Engineer: The target is an MGMT family protein from Propioniciclava, possibly a single domain of it: MPPEHADAIARVLLAVSVIPAGRVATYGDIGRVAGVGPRQVGAVLRDHDEREQGASVPWWRVLSASGTSPVLDAARPFWDAEGITVDASGRGCRLRAYRADPHQLAADYAAALTAGAAGPDGRGVTLS

The starting minibinder is: DEEAKREKLRIFRVILPNAKANTAPFERAPAGSDSERYVRALRWMQRKIRKLEKRIRKLERELQ

Here is the predicted structure of the unmutated complex.
């Protein structure tokens, strides 16, 4: 285990924050990027950052491996604004249509860490 | 320790502009939507952004 696991919460939040609007990722996708298990990802999003609803990160873009969300009612205004359509089950969306490319997600996460290390310049994330 | 705080500050400085960008769709709510739900979502996001800004300033003071 890397010694940086003391910051696992912050790493999960960063990985979620780089999911593009209109795209989703599974708890496993985020876990692979942040170096934690999918259950820990879920726990961070449920209970962290001023209780349960870390609106500072796009929690509504994180779904189960089957594409479902236990908080879909809360996610719906965000999905509507981003063009994510609820599937026929009424419980989630079609992952094939909306899932962010995991390779690109890992690359965006790494780029975000580098931009943060270079210091603030106000607009470090306009490029993809 | 200080390295952990520096890593957290680095991460939060990236999250903040992304969080601000997520508010844009709710500032231009589409017709026919429940505009009250959009206003509530925008308000919640703005509150969390302000709290994140406060946490960033706290870390900056601690690492000065």
């Amino acid at each position: 285990m890397p010694p940086e696991h003391a910051d696992a919460i912050a790493r999960v939040l960063l990985a979620v924050s780089v999911i593009p609007a209109g795209r989703v990722a599974t708890y496993g996708d985020i876990g692979r990027v942040a170096g934690v298990g999918p259950r820990q990802v879920g726990a961070v999003l449920r209970d962290h950052d001023e209780r349960e609803q870390g609106a500072s990160v796009p929690w509504w873009r994180v779904l189960s491996a089957s594409g479902t969300s236990p908080v879909l009612d809360a996610a719906r205004p965000f999905w509507d604004a981003e063009g994510i359509t609820v599937d026929a089950s009424g419980r989630g969306c079609r992952l094939r249509a909306y899932r962010a490319d995991p390779h690109q997600l890992a690359a965006d996460y790494a780029a975000a860490l580098t931009a943060g290390a270079a210091g603030p310049d106000g607009r470090g994330v306009t490029l993809s | 320790d200080e390295e952990a705080k520096r890593e957290k500050l680095r991460i939060f400085r990236v999250i903040l502009p992304n969080a601000k960008a997520n508010t844009a769709p709710f500032e231009r709510a589409p017709a026919g939507s429940d505009s009250e739900r959009y206003v509530r979502a925008l308000r919640w996001m703005q509150r969390k952004i302000r709290k994140l800004e406060k946490r960033i300033r706290k870390l900056e003071r601690e690492l000065q």

Where does it sit?

Analyst: Binder helix 1 lies against the target's Ala10, Leu13 and Leu14 and continues past Arg61. Helix 2 meets the target's Pro77 and Phe78 and a loop carrying Ala55 and Ser56. All structures and binding outcomes here are computed estimates, not measurements.

Engineer: Call the best design so far the reference. Binder Lys48, in helix 2, rests against target Ala55 and Ser56. With lysine 48 to phenylalanine, does the design hold on as well as before?

Analyst: No, it is predicted to hold on less well. The ring meets target Glu52, Gln53 and Ser56, polar surroundings that probably suit it poorly. Lysine stays.

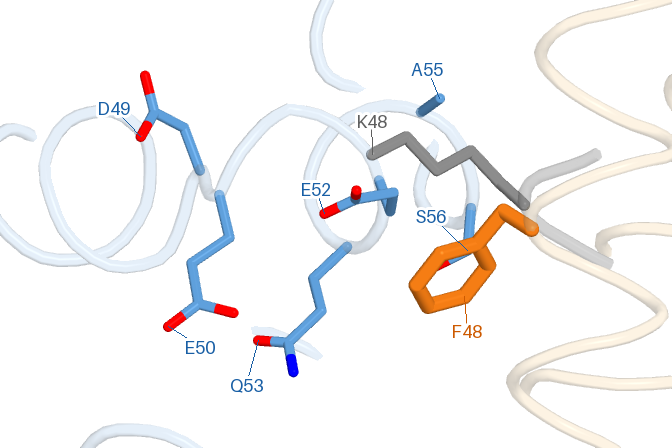
Lysine 48 to phenylalanine near target Glu52, Gln53 and Ser56, with the old side chain gray, the new one orange and target residues blue. Throughout, dashed lines are the polar contacts of just the one model drawn; only those that persist from model to model count as bonds in the text.

Engineer: Binder Arg37 hydrogen-bonds to the target's Asp73 backbone and touches Pro77, while binder Met45 meets target Phe78. Will arginine 37 to proline with methionine 45 to phenylalanine bind worse?

Analyst: Yes, far worse in the prediction. Pro37 only grazes target Pro77, and Phe45 turns to target Ser56 and Trp60. Proline may distort helix 2, and losing Phe78 may hurt, but the effects can't be separated.

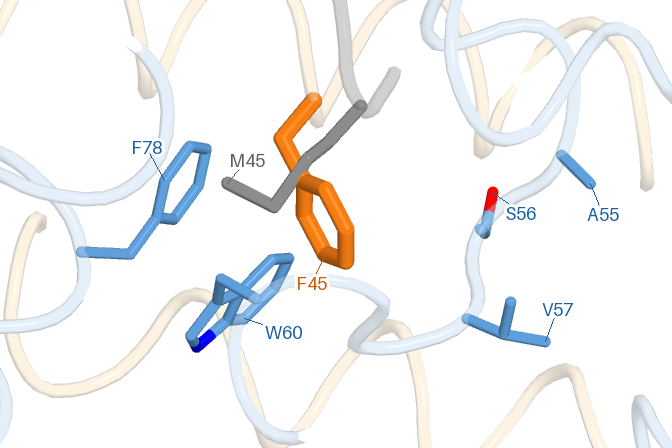
Methionine 45 to phenylalanine near target Ser56, Trp60 and Phe78.

Engineer: In helix 1, Glu7 has no steady partner, while Ile11 touches target Ala10, Arg11, Leu14 and Leu113. Does glutamate 7 to serine with isoleucine 11 to valine make a better binder?

Analyst: No, they're predicted to be on par, and a tie leaves the reference unchanged. Ser7 reaches target Ala6. Val11 keeps target Ala10 and Leu14, which may be enough.

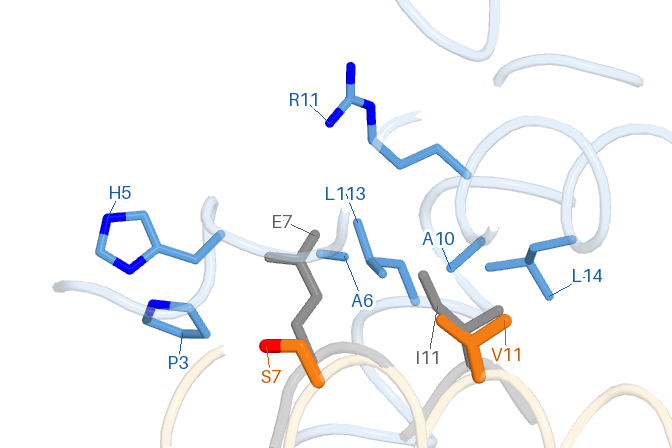
Isoleucine 11 to valine and glutamate 7 to serine near target Ala6, Ala10 and Leu14.

Engineer: Assume that unengaged position changes alone, glutamate 7 to aspartate. Is binding predicted to drop?

Analyst: No, it's predicted to stay level. Asp7 touches target Pro3 and Ala6, edge contacts that seem to add little.

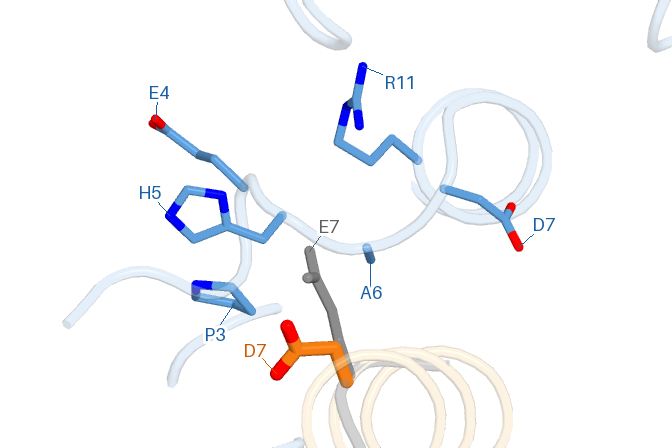
Glutamate 7 to aspartate near target Pro3 and Ala6.

Engineer: Binder Arg55, in helix 2, just brushes target Glu50. How does arginine 55 to glutamine, together with glutamate 7 to valine, alter recognition?

Analyst: Predicted recognition is essentially unchanged. Val7 meets target Ala6, while Gln55 hydrogen-bonds to the target's Glu52 backbone and touches Gln53. These new contacts bring no evident benefit.

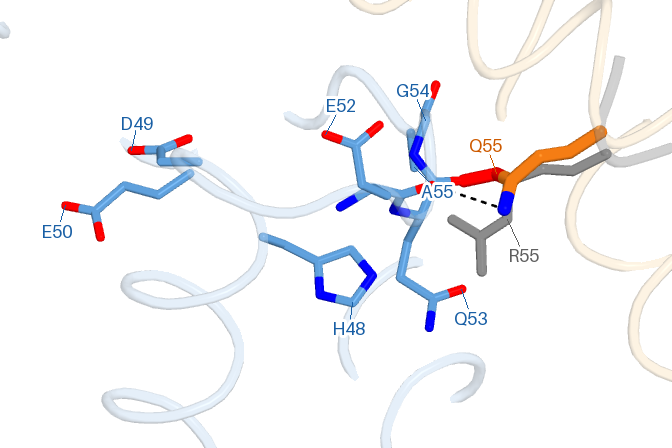
Arginine 55 to glutamine near target Glu50, Glu52 and Gln53.

Engineer: In helix 1, Ile15 nestles among target Leu13, Leu14, Ser17 and Val57. Binder Asn22 touches target Trp60 and hydrogen-bonds to Arg61. Does isoleucine 15 to threonine with asparagine 22 to tryptophan weaken or strengthen binding?

Analyst: It greatly weakens predicted binding, and the binder can't be placed reliably. Threonine may be too polar for that mostly hydrophobic patch, or tryptophan too bulky for its spot.

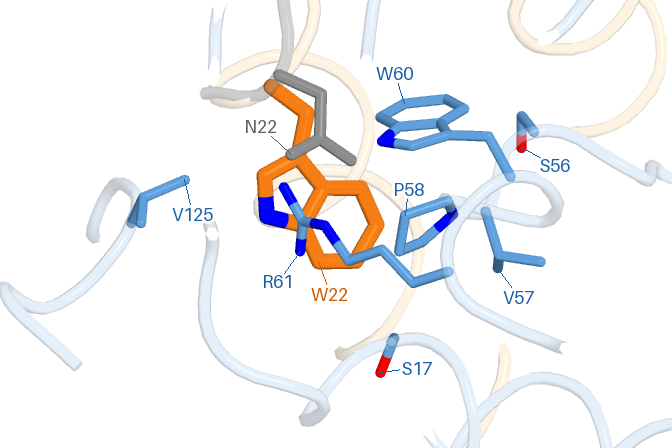
Asparagine 22 to tryptophan near target Trp60 and Arg61.

Engineer: Take Asn22 again, beside target Arg61, and binder Lys48, on the target loop. With asparagine 22 to glutamate and lysine 48 to leucine, does the design hold on as well?

Analyst: No, its modelled hold is weaker. Glu22 forms a salt bridge with target Arg61 but lies near target Glu82, which may repel it. Leu48 keeps target Ala55 and loses Ser56. Either mutation could be responsible.

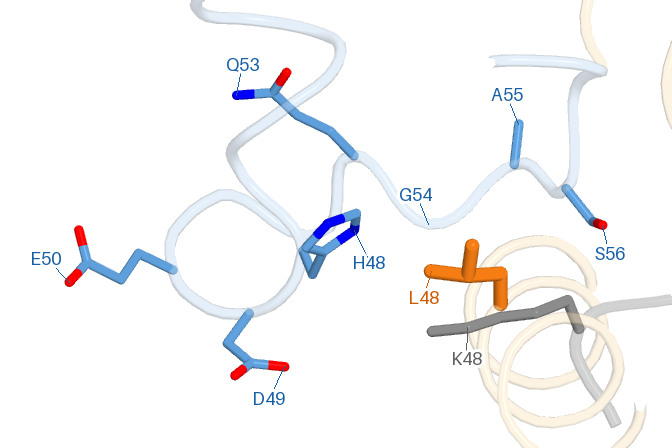
Lysine 48 to leucine near target Ala55 and Ser56.

Engineer: Binder Arg10, in helix 1, lies against target Gly116 and Ala117. Is arginine 10 to phenylalanine going to bind worse?

Analyst: Yes, it's predicted to bind worse. Phe10 keeps those partners and adds target Leu113, so the contacts don't explain the loss.

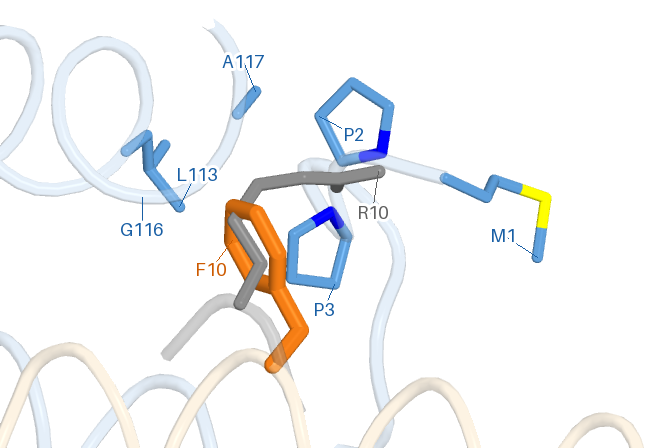
Arginine 10 to phenylalanine near target Leu113, Gly116 and Ala117.

Engineer: Binder Ile15 occupies that hydrophobic patch, while Lys51 in helix 2 has no lasting contact. Does isoleucine 15 to tyrosine with lysine 51 to arginine beat the reference?

Analyst: No, it's predicted to be a much poorer binder, with no dependable bound arrangement. Tyrosine crowding the patch is the likelier cause, though it isn't tested alone.

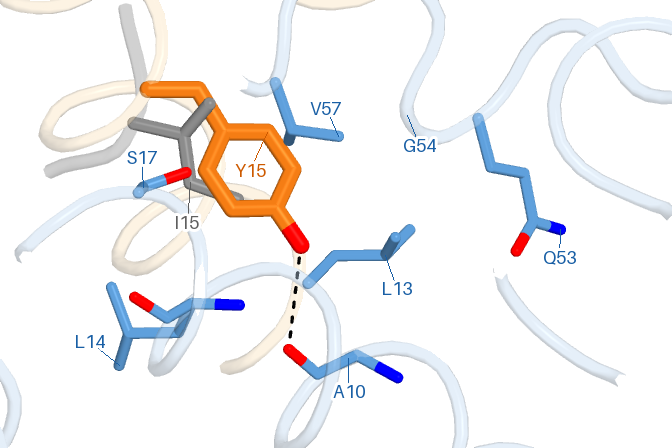
Isoleucine 15 to tyrosine near target Leu13, Leu14 and Val57.

Engineer: Binder Pro25, late in helix 1, hardly reaches target Ala81. Assume proline 25 to arginine is introduced. Is binding predicted to drop?

Analyst: No, it's predicted to rise, and this design becomes the reference. Arg25 rests against target Ala21, and binder Ala29 takes over from binder Tyr38 at target Ala81. Binder Asn22 loses its contact with target Trp60. The longer reach, or a helix freed of proline, may outweigh the nearby positive charge of target Arg61.

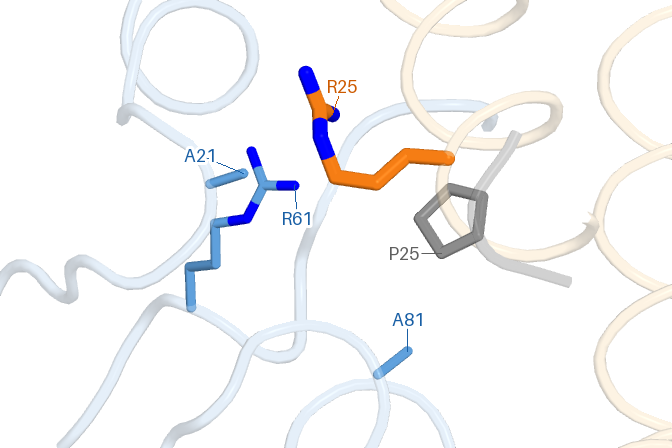
Proline 25 to arginine near target Ala21, Arg61 and Ala81.

Engineer: Binder Ala19, in helix 1, touches target Ser56, and Ala29, in the binder's loop, now touches target Ala81. How does alanine 19 to arginine with alanine 29 to aspartate alter recognition?

Analyst: Predicted recognition worsens sharply, and no trustworthy placement emerges. One or both of these spots may lack room for a larger, charged side chain.

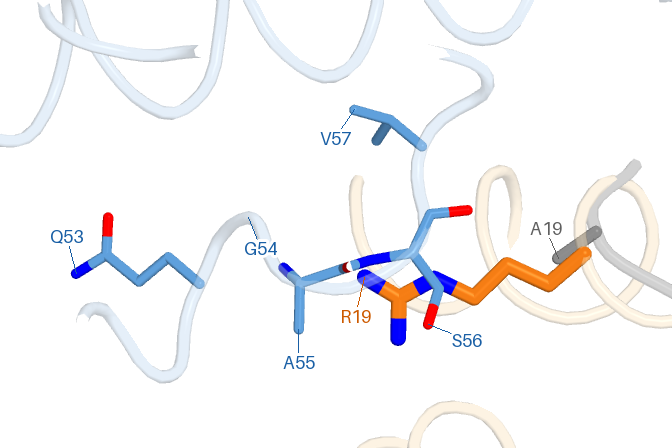
Alanine 19 to arginine near target Ser56 and Val57.

Engineer: In helix 1, Phe12 skims target Leu13, and binder Asn22 still hydrogen-bonds to target Arg61. Does phenylalanine 12 to serine with asparagine 22 to tryptophan weaken or strengthen binding?

Analyst: It weakens computed binding severely. Ser12 has no steady partner. Trp22 spreads over target Ser17, Ser56, Val57, Pro58 and Trp60 but loses the hydrogen bond. Both designs containing Trp22 fare badly, which casts suspicion on it without isolating it.

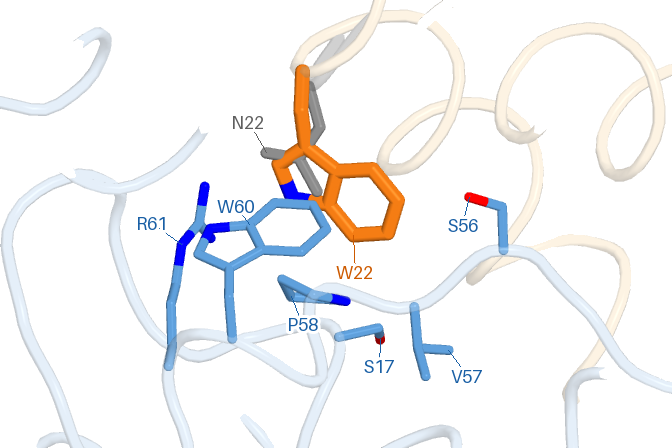
Asparagine 22 to tryptophan near target Ser56, Pro58, Trp60 and Arg61.

Engineer: Binder Val14, in helix 1, leans on target Leu14. With valine 14 to glutamate, does the design still hold on as well?

Analyst: Yes, about as well in the prediction. Glu14 meets target Ala112 instead, perhaps leaving its charge exposed to water. The reference keeps valine.

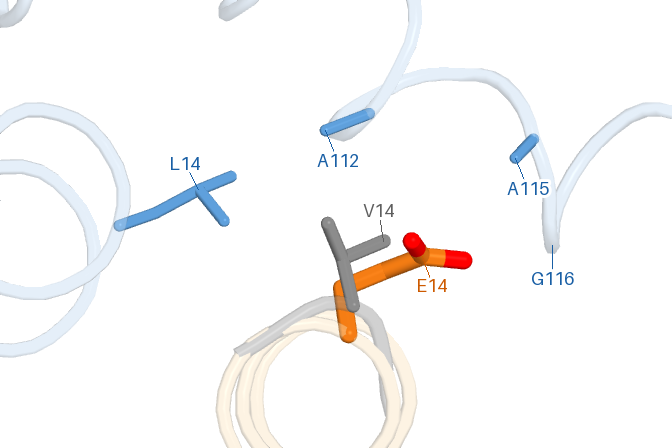
Valine 14 to glutamate near target Leu14 and Ala112.

Engineer: In this reference, binder Arg37 touches just target Pro77. Is arginine 37 to phenylalanine going to bind worse?

Analyst: Yes, worse binding is expected. Phe37 also touches Pro77, so the contacts offer no explanation. A flexible, polar side chain may simply suit this position better.

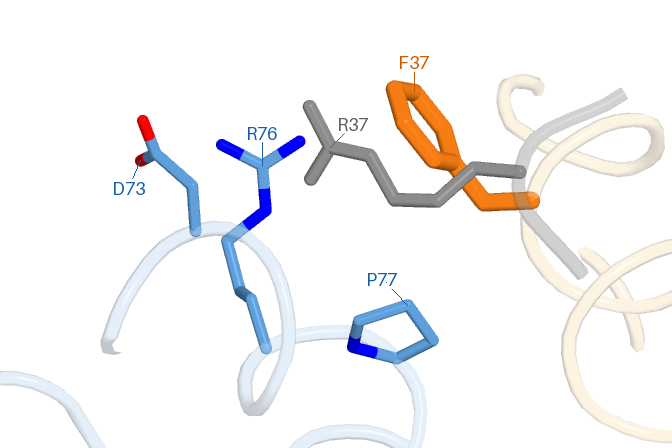
Arginine 37 to phenylalanine near target Asp73 and Pro77.

Engineer: Binder Ile11 now sits against target Ala10 and Leu14. Does isoleucine 11 to leucine give a better binder?

Analyst: No, a far poorer one by prediction. Leu11 keeps target Ala10 but loses Leu14, and binder Ile15 loses target Val57. Isoleucine and the tolerated valine both branch next to the backbone, whereas leucine branches farther out, so shape probably matters here.

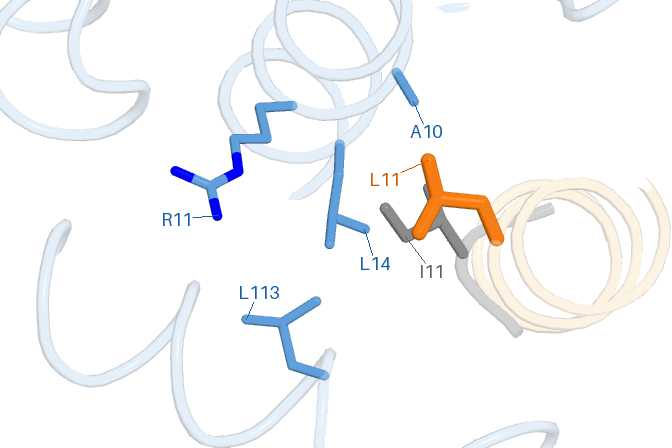
Isoleucine 11 to leucine near target Ala10 and Leu14.

Engineer: Binder Arg47, in helix 2, forms a salt bridge with target Asp49. Assuming arginine 47 to lysine, is binding predicted to drop?

Analyst: No, it's predicted to stay level. Lys47 makes no lasting contact, which suggests the bridge contributes little. Arginine stays.

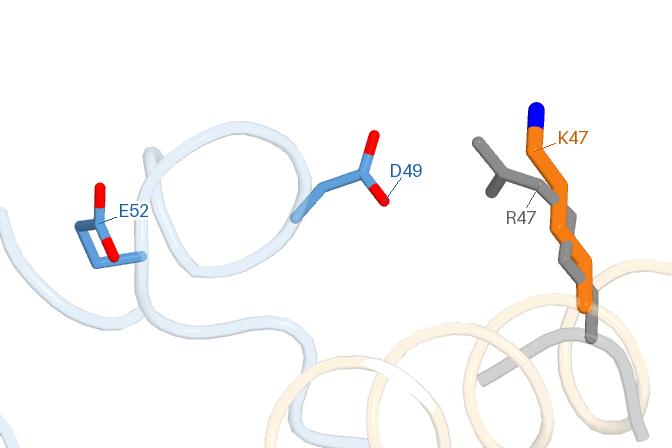
Arginine 47 to lysine near target Asp49 and Glu52.

Engineer: Binder Lys8, in helix 1, has no steady partner. Binder Lys48 touches target Ala55 and Ser56, with a backbone hydrogen bond to the latter. How does lysine 8 to asparagine with lysine 48 to glutamine alter recognition?

Analyst: Predicted recognition improves, and both mutations are kept. Asn8 hydrogen-bonds to target Asp7, and Gln48 to target Asp49 while still touching Ala55 and Ser56. Binder Glu7 also gains target His5. The amides may fit these aspartates better than the lysines do, though neither can be credited alone.

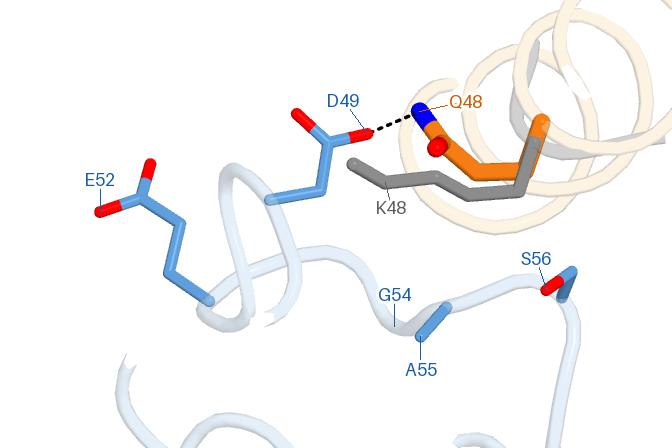
Lysine 48 to glutamine near target Asp49, Ala55 and Ser56.

Engineer: Which design is best overall?

Analyst: The one combining lysine 8 to asparagine, proline 25 to arginine and lysine 48 to glutamine. It is predicted to bind better than the start, with a confidently modelled interface: DEEAKRENLRIFRVILPNAKANTARFERAPAGSDSERYVRALRWMQRQIRKLEKRIRKLERELQ

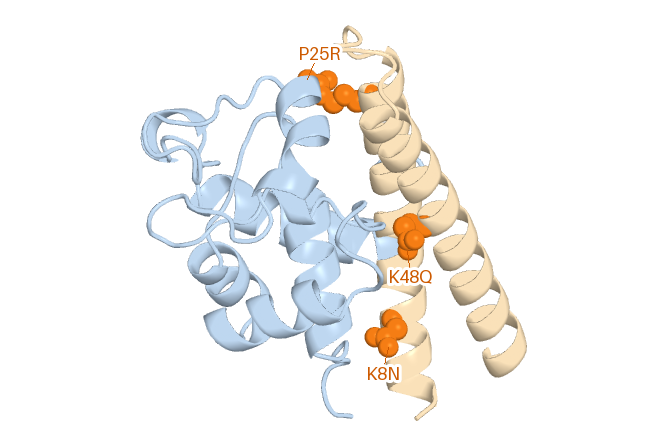
The final complex, with the target pale blue, the binder pale orange and side chains that differ from the start as orange spheres.

Engineer: What does this target want from a binder?

Analyst: The predictions favor a closely fitted hydrophobic center against target Ala10, Leu13, Leu14 and Val57, with isoleucine or possibly valine at binder position 11 and isoleucine at 15. Binder Phe26, Ala41 and Met45 cover a second patch around target Phe78, though none is varied alone.

Around these, the favored design uses amides for hydrogen bonds: binder Asn8, Asn18, Asn22 and Gln48 pair with target Asp7, the Ser17 backbone, Arg61 and Asp49, respectively. It also has arginine at 25 and keeps small alanines at 19 and 29.

The predictions disfavor leucine at binder position 11 and phenylalanine at 10, 37 or 48. Paired mutations argue, less certainly, against threonine or tyrosine at 15, tryptophan or glutamate at 22, charges at 19 and 29, proline at 37, phenylalanine at 45 and leucine at 48. Positions 7, 14, 47 and 55 tolerate the changes tried. Overall, the predictions favor matching shape and polarity over simply adding contacts.